Researcher: The binder covers a largely helical surface of a bacterial NTP pyrophosphohydrolase MazG-like domain-containing protein, where leucines and aromatic rings lie among charged side chains. It is a 94-residue minibinder.

The target sequence is: MTKLEEEIEELKEALLLGEKEKAKDELGDILFVLVNLSRFLKVHPEKALSRTIRKFKTRFRYVEKRLQSMGKSFEQSNLAEMDGLWEEAKARSKRKARGAKAS

The starting binder is: GEEEEGERALDRLAELVASLDPETARTVASFIRDFARDNGFLDEDGESDPARFLAALLELLDLKLAVPADYQPVFRRFFVRESREGVRDVFRSS

Modeller: All structures and outcomes here come from computation, with nothing measured experimentally. Each design makes substitutions in the reference, meaning the best binder so far, and is compared with it.

Researcher: Binder L10 rests on target P45, while E59 touches target I53 and forms a salt bridge with K57. Estimate whether L10A with E59H improves, impairs or maintains binding.

Modeller: It likely impairs it greatly, and no reliable pose emerges. Lost nonpolar bulk, lost negative charge or both could be responsible.

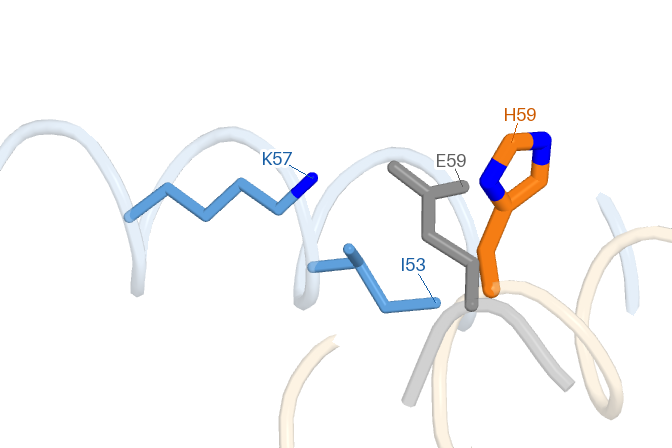
E59H beside target I53 and K57, with the old side chain gray, the new one orange and target residues blue. These views use one predicted model apiece and draw its polar contacts as dashes; some don't hold up in repeat predictions, and the text doesn't count them.

Researcher: Binder L63 lies against target F56 and K57. Would ordering L63F give me a better binder?

Modeller: No, a far worse one is predicted, with no dependable placement. The rigid ring may not fit where leucine does.

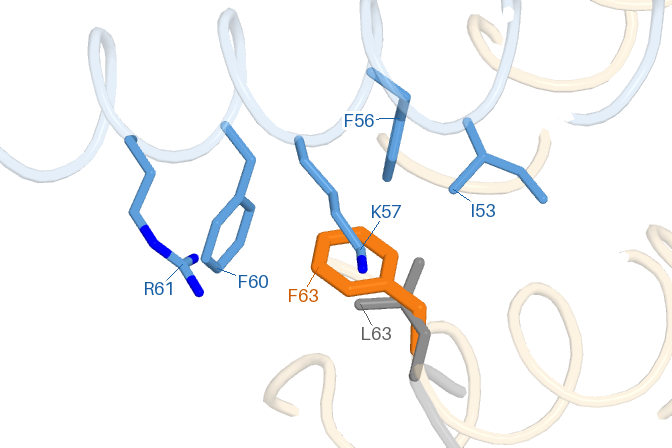
L63F among target I53, F56, K57 and F60.

Researcher: Binder V28, in helix 2, touches target L15. If I introduce V28I, does binding go down?

Modeller: Yes, predicted binding drops. Isoleucine keeps that contact and reaches target L27, but binder E5 loses its hydrogen bond to the backbone of target L4. The added bulk may alter how the binder sits.

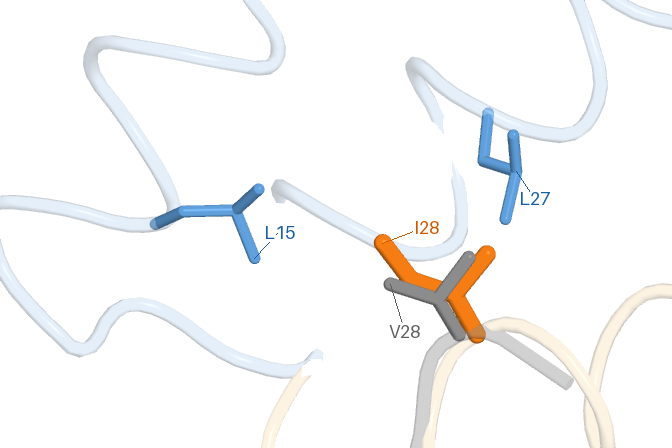
V28I beside target L15 and L27.

Researcher: Binder F53 nestles among target L34, V35, P45, E46 and L49, while E85 grazes target K90. What is the net effect of F53R with E85F?

Modeller: A large net loss in predicted binding, with no trustworthy pose. Putting a charge in a mostly nonpolar site is the likelier cause, though E85F may contribute.

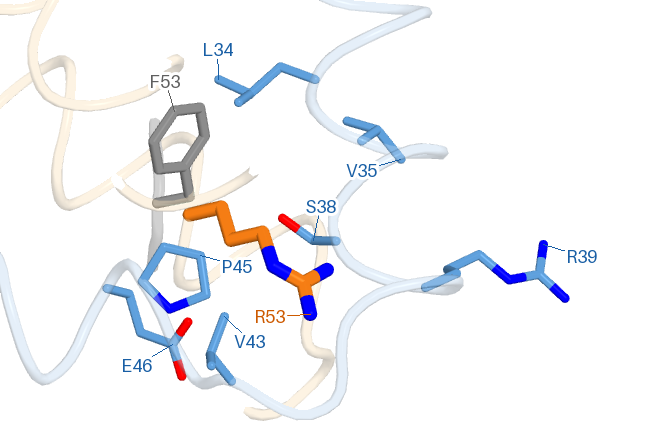
F53R among target L34, V35, P45 and E46.

Researcher: Binder E82 pairs with target R59 and hydrogen-bonds to W86, and V90 touches target H44 and A48. What is the expected outcome of E82R with V90A?

Modeller: Probably much diminished binding, and the pose is unresolved. Arginine may repel target R59, while alanine offers less nonpolar surface.

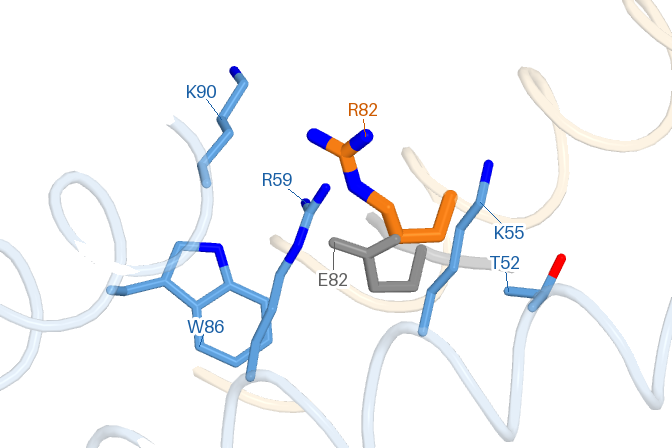
E82R near target K55, R59, W86 and K90.

Researcher: Binder F35 covers target G28, L31 and F32, D49 sits near the like-charged target E46, and F75 touches target F56. Which way does affinity move with F35Y, D49T and F75L?

Modeller: Downward, in the prediction. Y35 retains only target L31, T49 brushes target S38 and E46, and L75 still meets target F56. The tyrosine hydroxyl may suit that nonpolar patch poorly, but its effect isn't isolated.

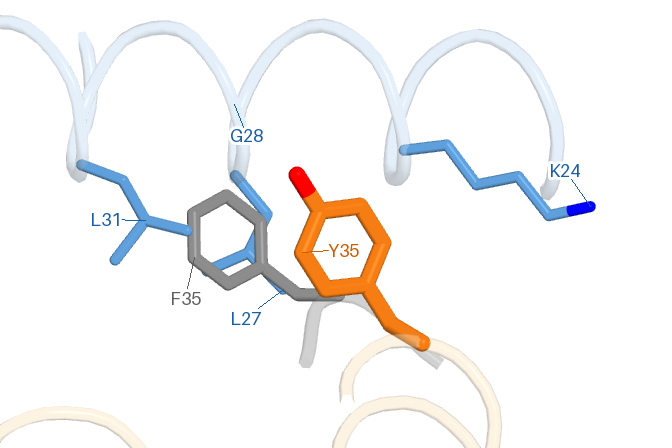
F35Y near target K24, L27, G28 and L31, with the old binder overlaid on the new pose.

Researcher: Binder R8 forms a salt bridge with target E5, and R52 lies against target E46. What is your estimate for R8D with R52E?

Modeller: They likely impair binding severely, leaving no credible pose. Both put acids beside target glutamates, so repulsion is plausible.

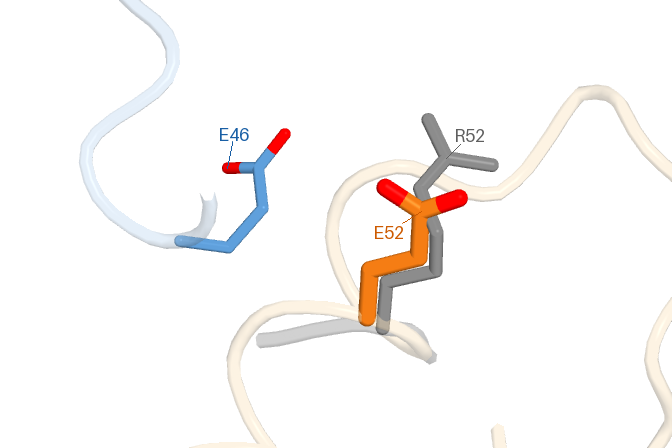
R52E beside target E46.

Researcher: Binder R8 pairs with target E5, L10 meets target P45, and S83 skims target T52. Would R8E, L10I and S83A make a better binder?

Modeller: No, a worse one is expected. I10 and A83 keep similar contacts, but E8 faces target E5 with the same charge, which may explain the loss. The starting binder is still the reference.

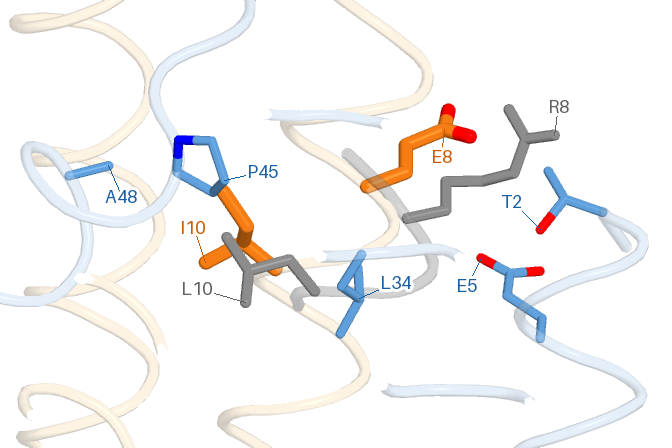
R8E and L10I near target E5, L34 and P45.

Researcher: Binder T24 touches target L15, D49 neighbours target E46, and F78 contacts target F56, M82, D83 and W86. If I introduce T24Q, D49S and F78Y, does binding go down?

Modeller: No, predicted binding goes up, and this design becomes the reference. Y78 stays against target W86 and hydrogen-bonds to both the side chain and backbone of target D83. S49 removes a like-charge pairing, and Q24 keeps target L15. The new hydrogen bonds and reduced repulsion could both help.

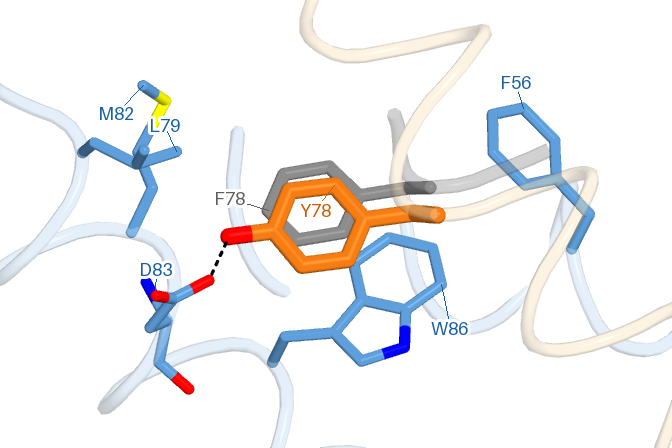
F78Y among target F56, M82, D83 and W86.

Researcher: Binder G6 scarcely reaches target L41, and D34 forms a salt bridge with target K24. What is the net effect of G6L with D34E?

Modeller: Essentially none is predicted, so the reference stays. L6 meets target L34, L37 and S38, and E34 preserves the bridge. However, binder L13, L16 and Q24 each lose contact with a target neighbour, perhaps cancelling the gain.

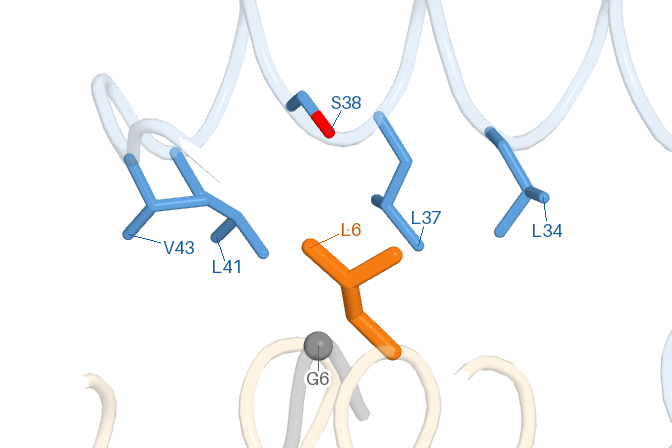
G6L near target L34, L37, S38 and L41.

Researcher: Binder E82, in helix 4, has its salt bridge to target R59 and hydrogen bond to W86. What should I expect from E82F?

Modeller: Probably diminished binding. The ring lies against target T52, R59 and W86, and its backbone hydrogen-bonds to T52. That apparently cannot replace the carboxylate's interactions.

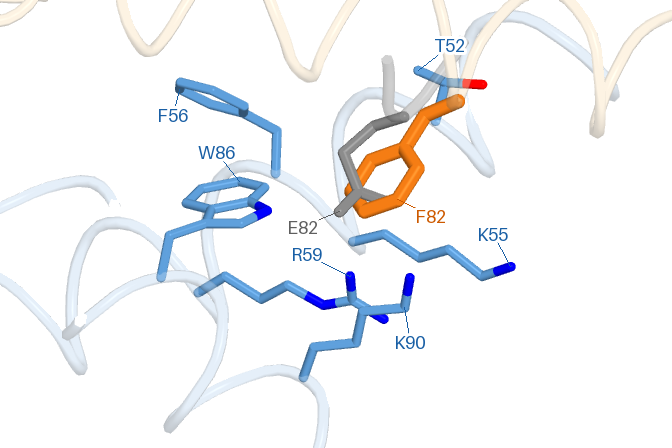
E82F beside target T52, R59 and W86.

Researcher: Binder F31 rests on target A23, K24 and L27, while D62 has no lasting target contact. Which way does affinity move with F31D and D62A?

Modeller: Upward, as modelled, and both are carried forward. D31 still meets target K24 and L27, and A62 remains without a partner. An acid may suit the nearby lysine, but no salt bridge appears, so the contacts leave the gain unexplained.

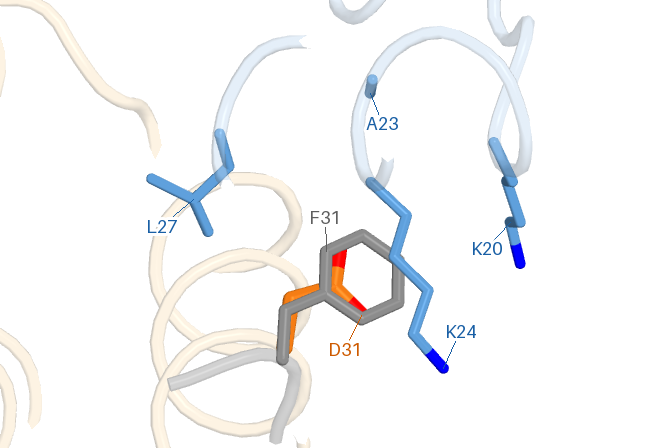
F31D near target K20, A23, K24 and L27.

Researcher: Binder F53 now contacts target L34, P45, E46 and L49, E59 meets target I53, and V90 meets target V43 and A48. Do F53M, E59Q and V90K improve, impair or maintain binding?

Modeller: They likely impair it greatly. M53 holds only target P45, Q59 just brushes target S50 and I53, and K90 finds no stable partner. Thinner nonpolar contact at several sites is a plausible cause.

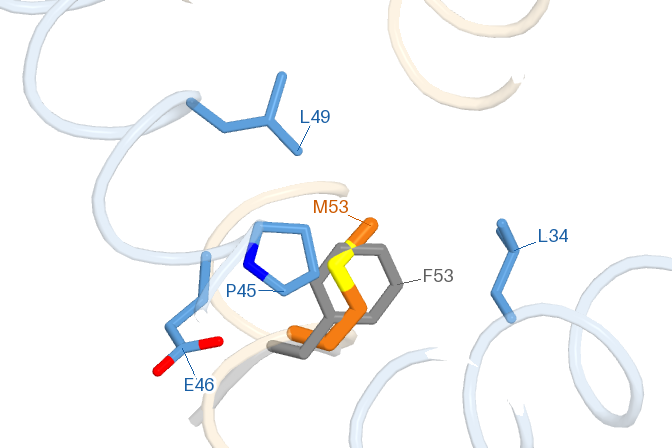
F53M among target L34, P45, E46 and L49.

Researcher: Binder R52 now forms a salt bridge with target E46, and L63 touches target I53, F56 and K57. Would ordering R52L with L63A give me a better binder?

Modeller: No, the prediction is far worse. L52 hardly reaches target E46, and A63 loses steady contact. The missing charge pair and missing bulk may both matter.

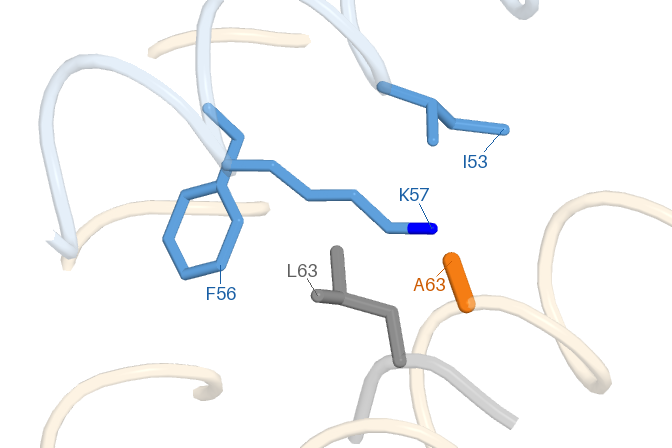
L63A beside target I53, F56 and K57.

Researcher: Binder Y71, in helix 4, leans on target F60 and F74. If I introduce Y71G, does binding go down?

Modeller: No, computed binding goes up, and Y71G joins the reference. Glycine only grazes those rings, while binder D70 settles against target F74 and is no longer close to the negative charge of target E75. Removing the tyrosine may let this segment sit more comfortably.

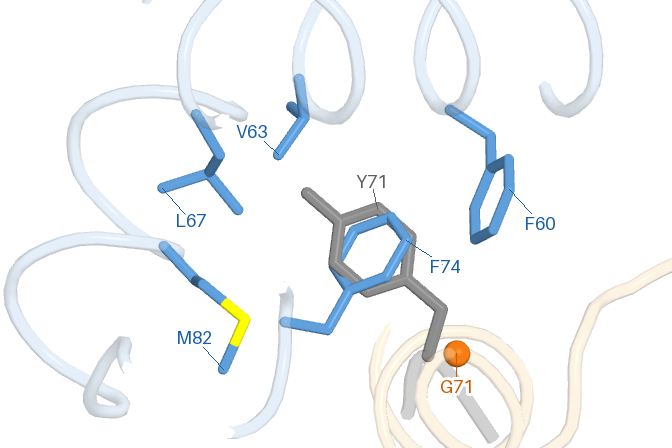
Y71G near target F60, F74 and M82.

Researcher: Binder L60 touches target I53, Y78 hydrogen-bonds to target D83, and E82 engages target R59 and W86. What is the net effect of L60A, Y78F and E82R?

Modeller: A large predicted loss. A60 scarcely meets target I53, and F78 stays in contact but lacks the hydrogen bonds. R82 trades target R59 for salt bridges with target D83 and E87, which apparently cannot offset the combined losses.

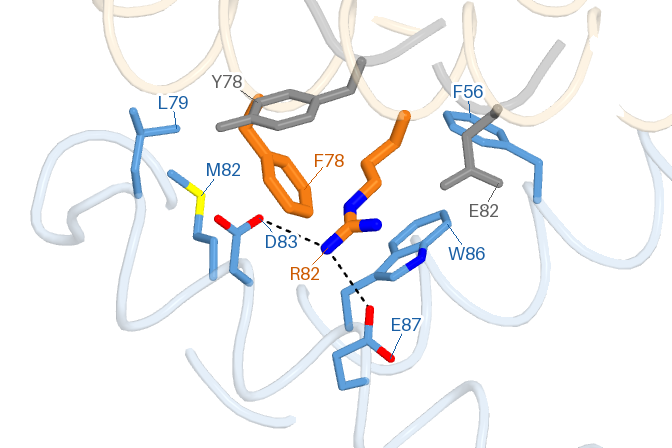
E82R and Y78F near target D83, W86 and E87, with the old binder overlaid on the new pose.

Researcher: Besides bonding to target D83, binder Y78 lies against target M82 and W86, and F79 covers target T52 and F56. What is the expected outcome of Y78V with F79M?

Modeller: Probably much weaker binding. V78 touches target F56 and W86 without the hydrogen bonds, and M79 only skims target F56. This patch seems to favor the reach of aromatic side chains.

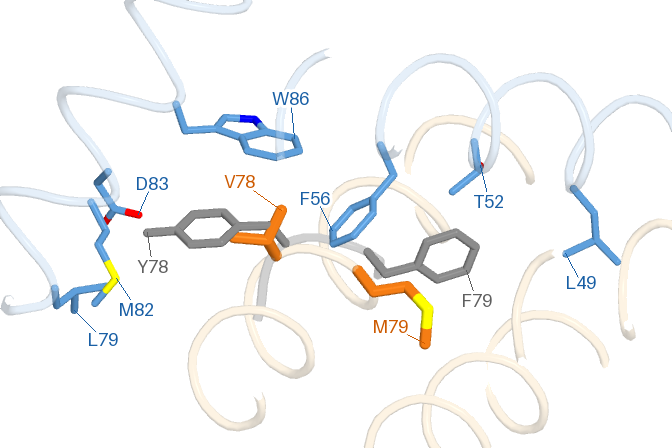
Y78V and F79M among target T52, F56, D83 and W86.

Researcher: Binder E59, in helix 3, now only brushes target S50 and I53. Which way does affinity move with E59K?

Modeller: Sharply downward, in the prediction. K59 has no stable contact, the binder shifts, and binder E3 loses its hydrogen bond to the backbone of target K42. Since E59 paired with target K57 in the starting design, longer-range attraction may matter even when direct contact is slight.

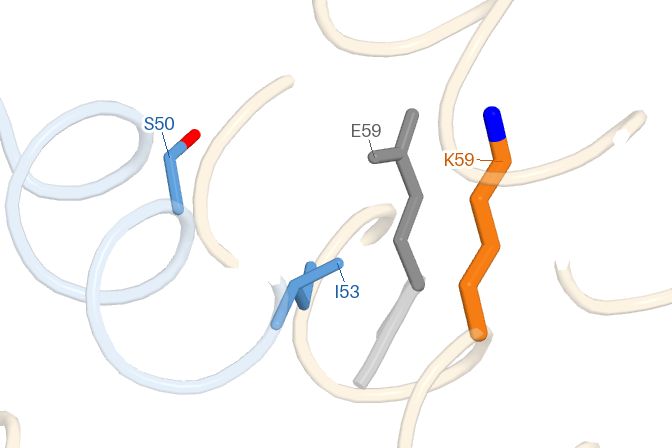
E59K beside target S50 and I53.

Researcher: Binder E5 touches target M1 and L37, while A9 lightly meets target M1, L4, L34 and L37. Estimate what E5R with A9V does to binding.

Modeller: It likely impairs it. V9 sits against target L4 and L37, while R5 only grazes L37. The charge reversal or extra bulk may be unfavorable, but the contacts don't settle which.

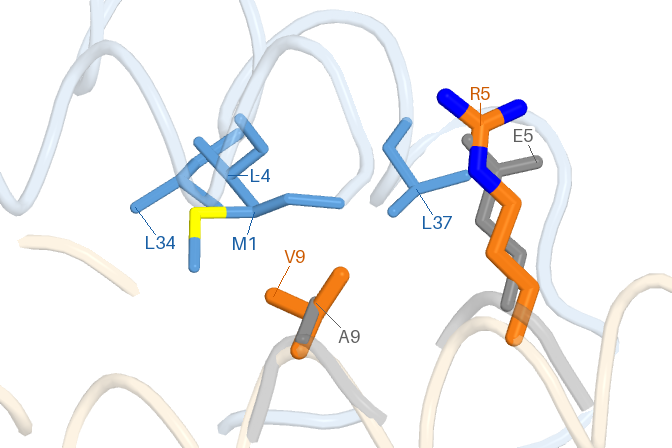
A9V and E5R near target M1, L4, L34 and L37.

Researcher: Which design is best overall?

Modeller: The one carrying T24Q, F31D, D49S, D62A, Y71G and F78Y. It is predicted to bind far better than the start, with a confidently modelled interface.

Its sequence is: GEEEEGERALDRLAELVASLDPEQARTVASDIRDFARDNGFLDEDGESSPARFLAALLELLALKLAVPADGQPVFRRYFVRESREGVRDVFRSS

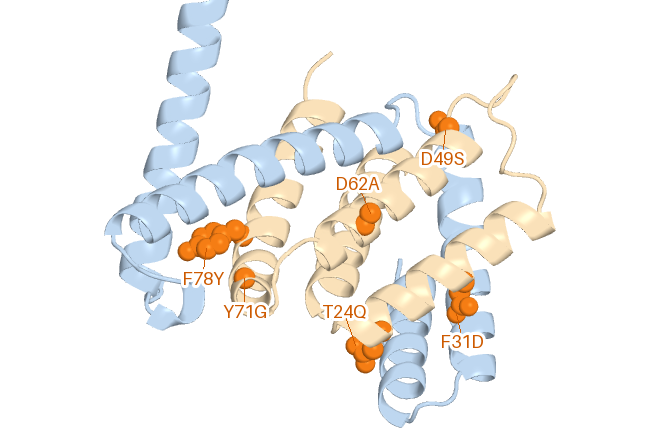
The final complex, with the target pale blue, the binder pale orange and side chains that differ from the start as orange spheres.

Researcher: What does this target want from a binder?

Modeller: The predictions favor well-fitted nonpolar side chains along the interface: binder F35 on target L31 and F32, F53 on target L34 and P45, L60 on target I53, and L63, F75 and F79 around target F56. Size seems important, since L63F and V28I each fare worse on their own, while glycine beats tyrosine at binder position 71.

Around that core, they favor matched polar partners: binder Y78 for hydrogen bonds to target D83, E82 for target R59 and W86, an acid at 34 for target K24, and R52 near target E46. They also favor keeping binder R8 and E59, and accommodate serine at 49 and aspartate at 31. Many of these preferences come from combined substitutions, so their individual weight is uncertain.

They argue against acids at binder positions 8 and 52, positive charges at 53, 59 and 82, and trimming the core side chains. Extra contacts alone do not ensure better predicted binding, particularly when existing ones are lost in exchange.